# Nanobody mutations at the surface of a YozE SAM-like domain

## The starting design

The starting design was a 125-residue nanobody directed at a YozE SAM-like domain-containing protein from Bacteroidota. None of these binders was made or assayed, so all structures and binding effects are predictions.

Target sequence: MDSIVEVLNSIKQRPAMYIGRDSISCLKAFLDGWYFRNPTGVVDTDVMNKFQDWTEKKYSTKSSKSWSDILLYNSQDESKALELFFKDFDEFIDNHKLDG

Starting nanobody: EVQLVESGGGLVQPGGSLRLSCAASGFTSIYRQIAWFRQAPGKEREGVSGIFRVSGRTYYADSVKGRFTISSDNAKNTVYLQMNSLRPEDTAVYYCARASSLTPMTLDPENYKYWGKGTLVTVSS

This is the structural model for those sequences.
Amino acid sequence: MDSIVEVLNSIKQRPAMYIGRDSISCLKAFLDGWYFRNPTGVVDTDVMNKFQDWTEKKYSTKSSKSWSDILLYNSQDESKALELFFKDFDEFIDNHKLDG
Amino acid sequence: EVQLVESGGGLVQPGGSLRLSCAASGFTSIYRQIAWFRQAPGKEREGVSGIFRVSGRTYYADSVKGRFTISSDNAKNTVYLQMNSLRPEDTAVYYCARASSLTPMTLDPENYKYWGKGTLVTVSS
Repeated sequence: MDSIVEVLNSIKQRPAMYIGRDSISCLKAFLDGWYFRNPTGVVDTDVMNKFQDWTEKKYSTKSSKSWSDILLYNSQDESKALELFFKDFDEFIDNHKLDG
Repeated sequence: EVQLVESGGGLVQPGGSLRLSCAASGFTSIYRQIAWFRQAPGKEREGVSGIFRVSGRTYYADSVKGRFTISSDNAKNTVYLQMNSLRPEDTAVYYCARASSLTPMTLDPENYKYWGKGTLVTVSS
């Protein structure tokens, strides 16, 4: 797996298989660990940085909060925040222009 | 808005080859899978092949493995289906389609939201 987006495709279908529970904090930790295992092998490393910027704008959030903390704050629940993540990420991907 | 336009269909003899093109417009993201489906008269639409353009990962229905090759030119936002060793049972309208959300690599048409109008491939027997 060389794509963060491809991994997210898999996780969305079976969260417990990949991250153990329906939790945005578990997702964040999993993605960080997955990336750091093989950072040079990832073809879309900037996608999460751009998602961070997009999330900050959408929620008018002060700097220093990660996208996972922003969504958790707005949902007040780990599982609801994970659902919100996949909804927001789909919106982001459909509307985001990527450098090519 | 998302638009998909197929081209390259036609009449070909068994054992022949055709190359289909799917020109996409109205989006620039390479993160959504694009797949080819086909529908023969009186049959349900079935998946043929798909591609996750960001990684280059491809997948195929068992019935076309080794004969069909899916590829993309991401700069042109275009996906191709090279069809070799064509058989009469490959006769169908071929559609390209784009995934609607984060979804596994699948040839289930319910996971695809945007569809082209199709291009007819006829393999004469």

Residues are numbered sequentially along each chain, without an antibody numbering scheme. The nanobody lay across helices near the two ends of the target sequence. In CDR1, Y31 rested on target V5, D44, I93 and L98, while R32 paired with target D90 and D94. CDR2 gathered around target E6. In CDR3, R98 paired with target D94, and L102 lay against target N9, K12, F86 and F89.

Each step mutated the best design so far, called the parent, and was judged against it.

## CDR1 and the neighboring loops

Step 1 combined T28→W, S29→L and Y31→M. T28 and S29 had only grazed the target, whereas Y31 sat on target V5, D44, I93 and L98. Predicted binding was weaker, and the parent stayed. No reliable pose emerged, though losing the broad aromatic ring may have contributed.

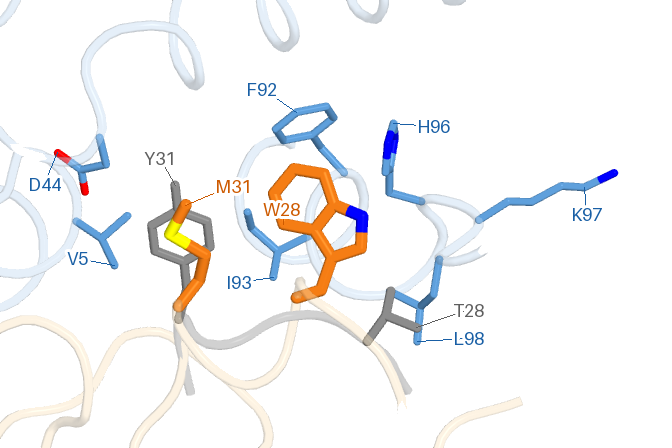
Y31→M and T28→W near target V5, D44, I93 and L98, with old side chains gray, new ones orange and target residues blue. The close-ups each come from a single predicted structure, whose polar contacts are dashed; the description keeps to bonds found in a majority of the models.

Step 2 introduced S29→N and S55→N, replacing serines that brushed target I93 and hydrogen-bonded to target E6, respectively. Computed binding rose sharply, and this became the parent. N29 hydrogen-bonded to the target I93 backbone and touched L98, while N55 bonded to both target D2 and E6. Binder V54 also met target D44. The longer amides probably reached partners that serine could not, although their contributions were not separated.

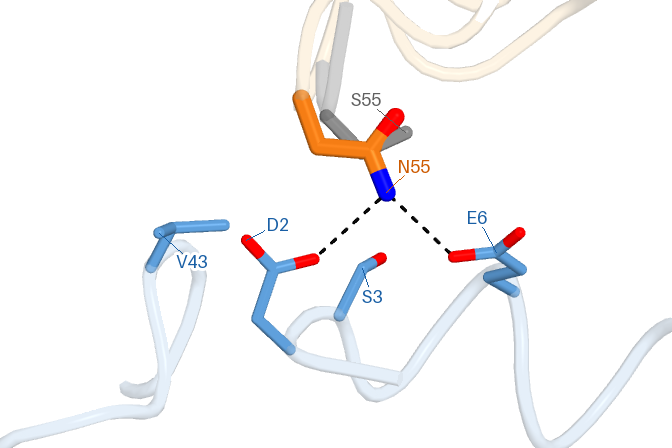
S55→N with target D2, S3, E6 and V43.

Step 3 made Y31→H, V54→N and P104→N. The old residues had leaned on target V5, V47, I93 and L98, on D44, and on Q13, respectively. The set was computed to be strongly unfavorable and was dropped. The binder could not be placed with confidence, perhaps because several packing side chains became more polar at once.

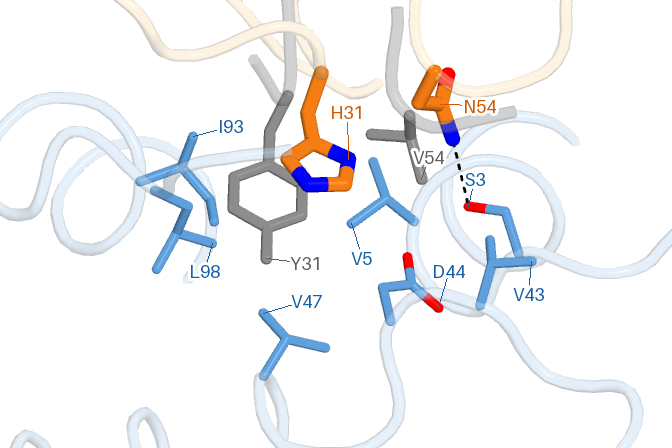
Y31→H and V54→N near target V5, D44, V47, I93 and L98.

In step 4, I30→T changed a residue with no stable target contact. Predicted binding was essentially unchanged, so the parent was retained. T30 found no steady partner either, and the salt bridge from binder R98 to target D94 disappeared.

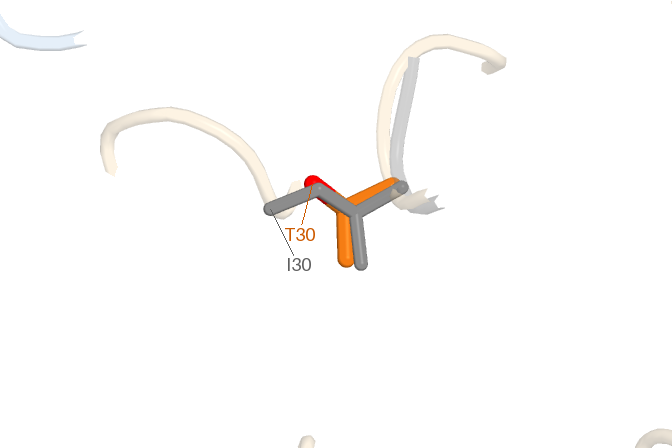
I30→T, with no target residue close enough to be drawn.

## Around target E6, D90 and D94

Step 5 paired R32→K with R57→W. R32 had formed salt bridges with target D90 and D94, and R57 with target E6. Predicted binding was much weaker, and the pair was discarded. There was no dependable pose to inspect, but tryptophan would have removed the positive charge facing E6.

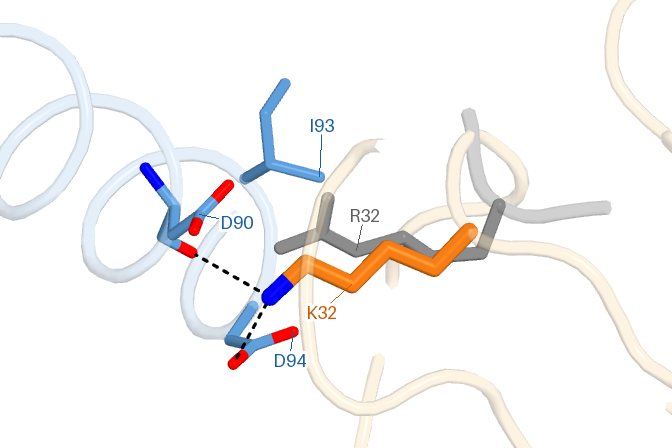
R32→K with target D90, I93 and D94.

Step 6 tried F52→Y and S101→T. F52 had rested on target V5 and E6, and S101 lightly touched target K12 and D90. Computed binding fell steeply, leaving the parent in place. Each mutation added only a small group, which might indicate tight space, but no trustworthy pose was available to confirm it.

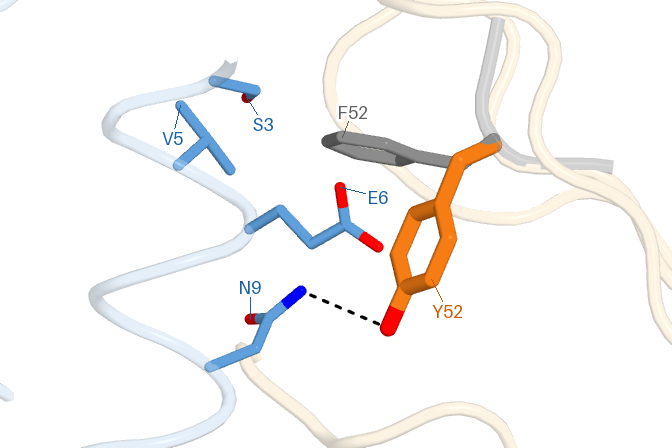
F52→Y with target S3, V5, E6 and N9.

Step 7 brought together R32→V, T103→V and K113→R. R32 had engaged target D90, I93 and D94, the T103 backbone bonded to target N9, and K113 had no lasting contact. Predicted binding was stronger, and all three were carried forward. V32 kept only the packing on I93, V103 preserved the backbone bond, and R113 formed a salt bridge with D94. Binder S100 also met target D94, while L102 lost its packing on target K12 and F86. R113 may have partly replaced the charge of R32, but no single mutation could be credited.

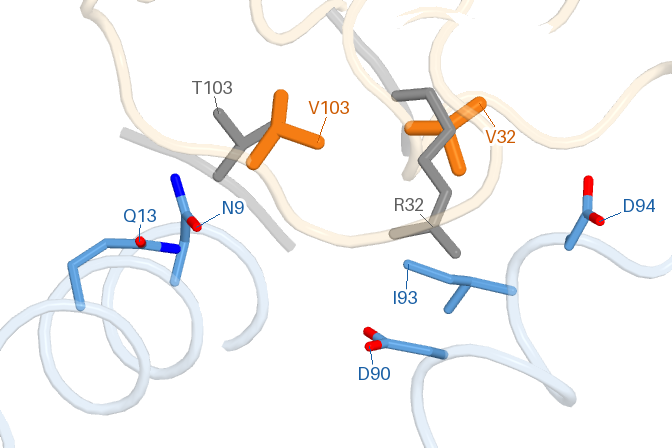
R32→V and T103→V with target N9, Q13, D90, I93 and D94.

## The target's tail and the N9 helix

Step 8 applied I30→T to the new parent, in which I30 still lacked a steady partner. Computed binding went up, and the mutation was kept. T30 lay against target G100, the end of the modelled chain, and hydrogen-bonded to its backbone. Binder T28 gained a bond to target D99, Y31 reached G100, and binder V2 touched target H96. Threonine apparently helped secure the tail, a benefit that, given step 4, depended on the surrounding sequence.

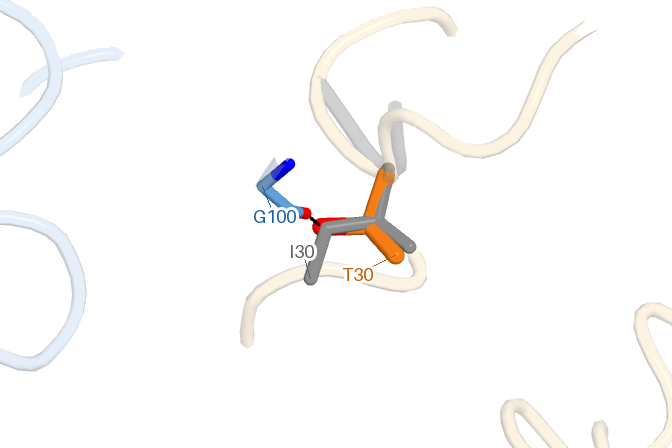
I30→T with target G100.

Step 9 was F52→L, at a ring that now rested on target N9. Predicted binding stayed about level, and the parent was not replaced. L52 contacted target E6 instead, and binder N55 lost its bond to target D2. An aromatic ring seemed dispensable here.

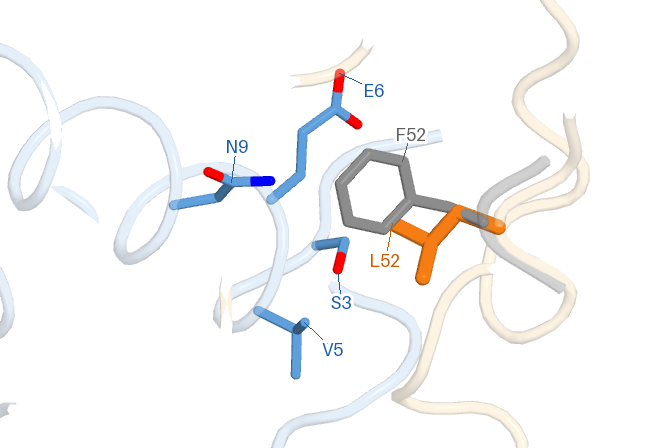
F52→L with target S3, V5, E6 and N9.

Step 10 combined V103→T and P104→S. The V103 backbone had bonded to target N9, and P104 lay on target Q13. The pair was computed to be highly unfavorable and was set aside. Both new residues made backbone bonds to N9, but the tail contacts of binder V2 and T28 vanished, as did the backbone-to-backbone bond of T30. Since earlier parents had carried T103, losing the rigid proline was the likelier cause.

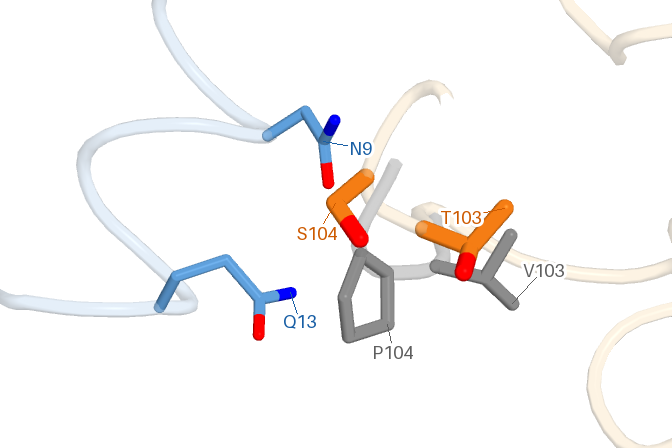
V103→T and P104→S with target N9 and Q13.

## The acidic surface and target I93

Step 11 introduced N29→D, R57→N and S101→H. N29 had bonded to the target I93 backbone, R57 paired with target E6, and S101 touched target D90. Computed binding dropped heavily, and the parent remained. No credible pose was found. Adding a negative charge and removing a positive one plausibly suited this acidic surface poorly.

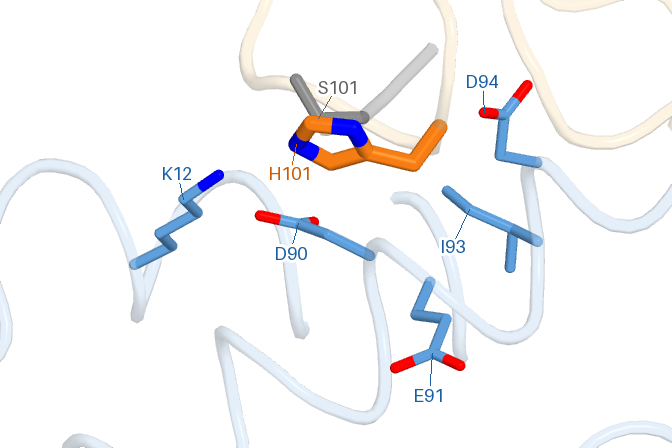
S101→H, with the variant laid onto the earlier design's pose, near target K12, D90, E91 and D94.

Step 12 made N55→W, S100→A and Y114→S. N55 had hydrogen-bonded to target D2 and E6, while binder S100 and Y114 touched target D94, Y114 through a hydrogen bond. Predicted binding was far weaker, so none was retained. The placement was uncertain, and the loss may reflect disrupted polar contacts at both acidic patches.

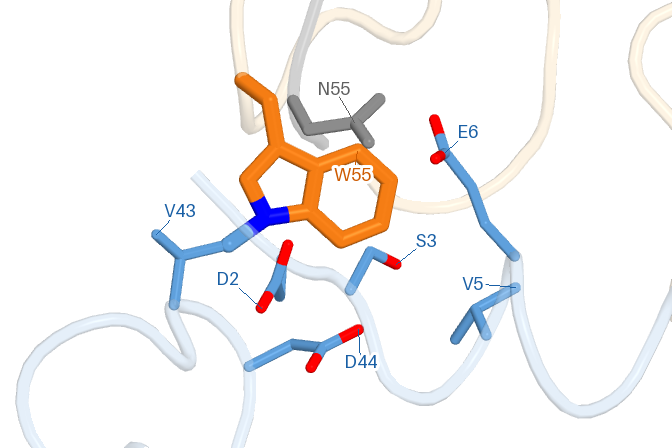
N55→W with target D2, S3, E6 and D44.

In step 13, V32→H replaced a side chain resting on target I93. This was computed to be very unfavorable, and valine stayed. H32 touched I93 and bonded to its backbone, but binder N29 lost its own bond to that backbone and its contact with target L98. Histidine appeared to compete with N29 and unsettle CDR1.

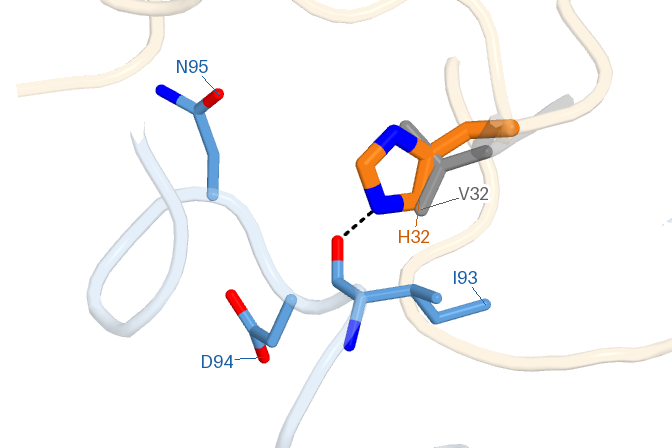
V32→H with target I93, D94 and N95.

Step 14 tried T28→K, Y31→N and N55→K. T28 had bonded to target D99, Y31 covered target V5, V47, I93, L98 and G100, and N55 bonded to target D2 and E6. Computed binding went down markedly, and the set was dropped without yielding a reliable pose. Added positive charge did not rescue it, possibly because asparagine could not cover the hydrophobic patch beneath Y31.

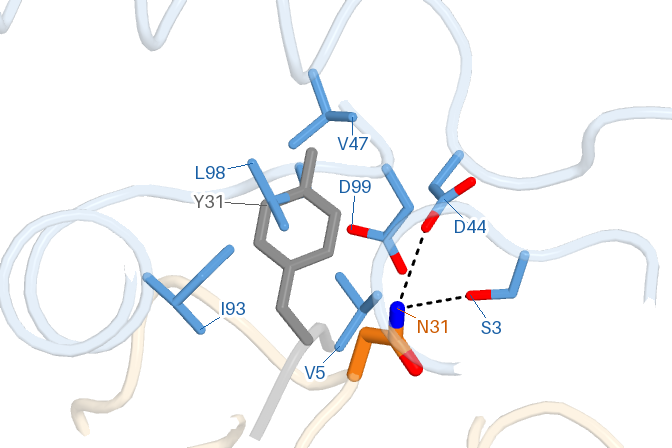
Y31→N with target V5, V47, I93 and L98.

## CDR3 between the helices, and CDR2 at E6

Step 15 combined S100→Q, L102→M and Y114→R. Binder S100 and Y114 had contacted target D94, while L102 nestled among target L8, N9, F89 and I93. Predicted binding weakened greatly, and the parent stood. With no convincing pose, the effects at the hydrophobic site and at D94 could not be distinguished.

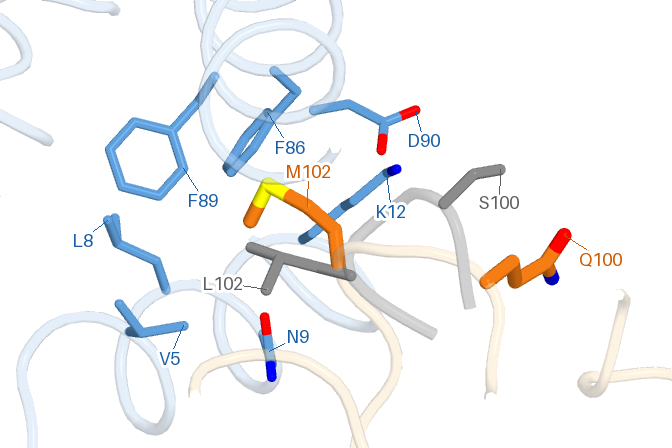
L102→M and S100→Q near target L8, N9, F86, F89 and D90.

Step 16 introduced G26→V, S100→Y and L102→F. G26 had skimmed target H96, binder S100 touched target D94, and L102 occupied the site beside target F89. The combination was computed to be strongly unfavorable and was not kept. The complex could not be modelled confidently, although crowding by the larger side chains was plausible.

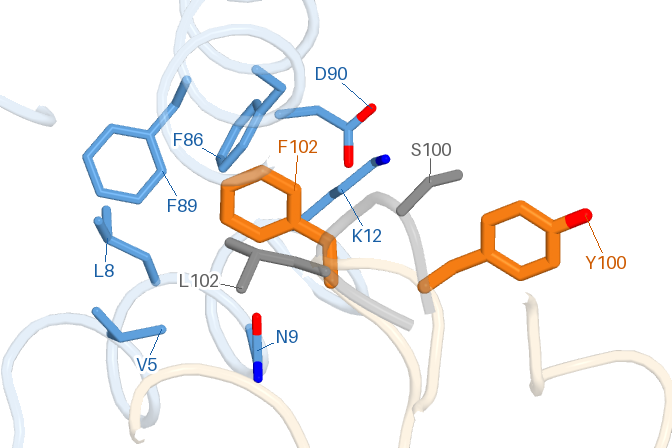
L102→F and S100→Y near target L8, K12, F86, F89 and D90.

Step 17 made L102→T alone. Besides its packing, L102 had formed backbone hydrogen bonds with target K12 and D90. Computed binding declined sharply, and leucine was retained. T102 hydrogen-bonded to target N9, K12 and D90 and still touched I93, but no longer packed on L8 or F89. Several CDR1 contacts with the tail were also lost. The polar bonds apparently could not compensate for an underfilled hydrophobic site.

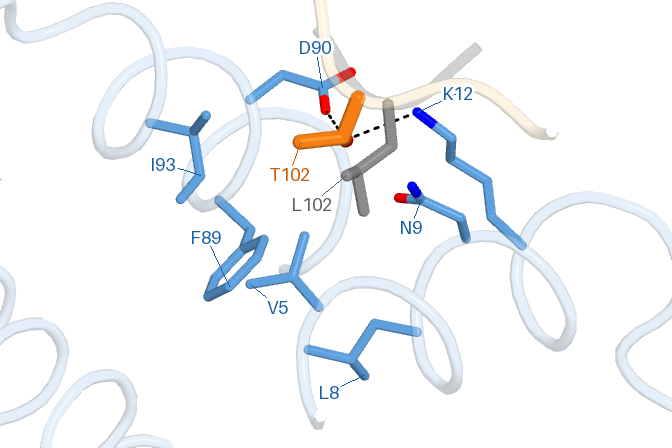
L102→T with target L8, N9, K12, F89, D90 and I93.

Step 18 paired F52→L with R57→K. F52 had lain on target N9, and R57 formed a salt bridge with target E6. Predicted binding was stronger, and this design became the parent. L52 and K57 both rested on E6, with K57 preserving the salt bridge, while binder Y31 lost contact with target I93. Because F52→L alone had been neutral, the gain probably came from lysine or from the pairing. The contacts did not show why.

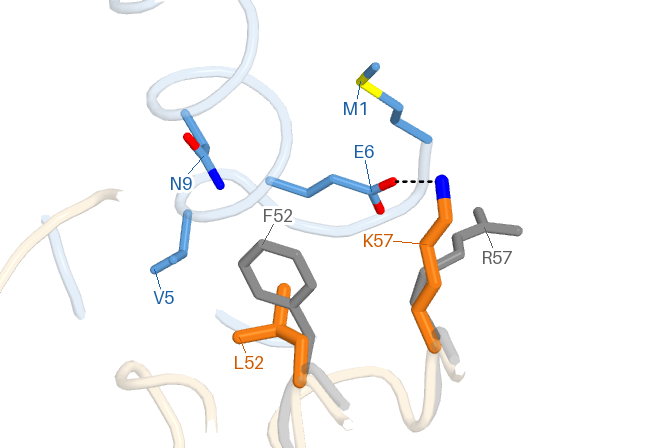
F52→L and R57→K with target M1, V5, E6 and N9.

Step 19 made S101→Y and L102→F. S101 had touched target D90, and L102 lay among target L8, N9, K12, F86, F89 and I93. Computed binding went down substantially, and the parent was kept. No reliable pose resulted, perhaps because adjacent aromatic rings were too bulky for the site.

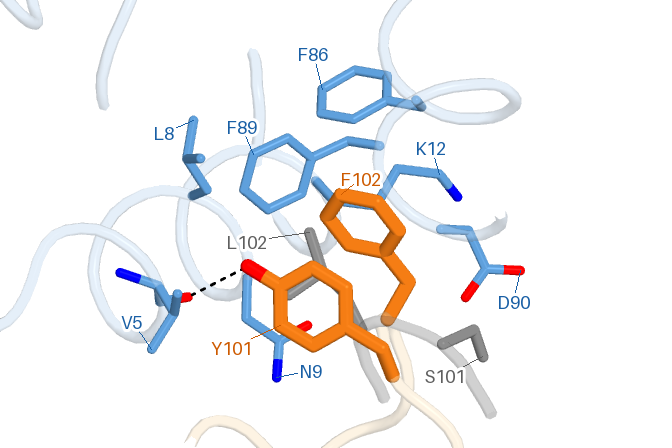
L102→F and S101→Y near target L8, K12, F86, F89 and D90.

## The resulting design

The best design came from step 18 and carried S29→N, I30→T, R32→V, F52→L, S55→N, R57→K, T103→V and K113→R. Its interface was modelled with confidence, and its predicted binding was far stronger than that of the starting nanobody.

Final nanobody: EVQLVESGGGLVQPGGSLRLSCAASGFTNTYVQIAWFRQAPGKEREGVSGILRVNGKTYYADSVKGRFTISSDNAKNTVYLQMNSLRPEDTAVYYCARASSLVPMTLDPENYRYWGKGTLVTVSS

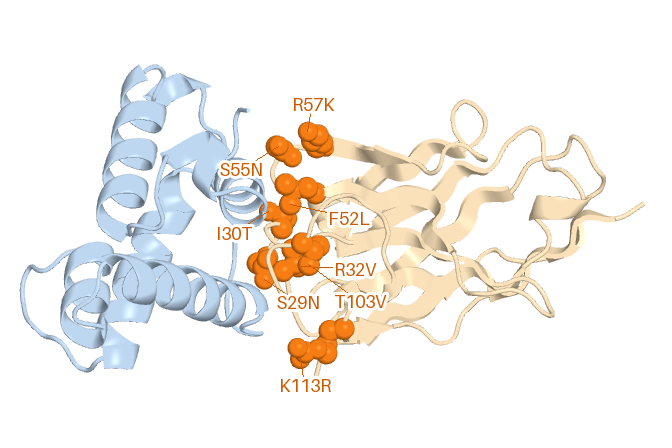
The whole final complex, with the target pale blue, the binder pale orange and side chains that differ from the start as orange spheres.

## What the target wants from a binder

The predictions favored two hydrophobic anchors on the binder: leucine at 102, between the target helices at L8, F86, F89 and I93, and tyrosine at 31, over target V5, V47 and L98. Every variant that replaced either had weaker predicted binding, though only L102→T was examined alone.

Around these anchors, the models favored hydrogen-bond donors and positive charges facing acidic residues. Binder N55 served target D2 and E6, K57 paired with E6, and R98 and Y114 engaged target D94. The salt bridge from R113 was absent from the final model. Compact polar residues in CDR1, namely T28, N29 and T30, held the target's backbone at I93 and its tail at D99 and G100. Valine at binder position 32 and phenylalanine or leucine at 52 supplied further packing.

The predictions argued against threonine at binder position 102 and histidine at 32, both of which added hydrogen bonds yet displaced other contacts. Less certainly, since these mutations came in groups, they disfavored enlarging binder S100 or S101, replacing P104 and removing the positive charge at 57.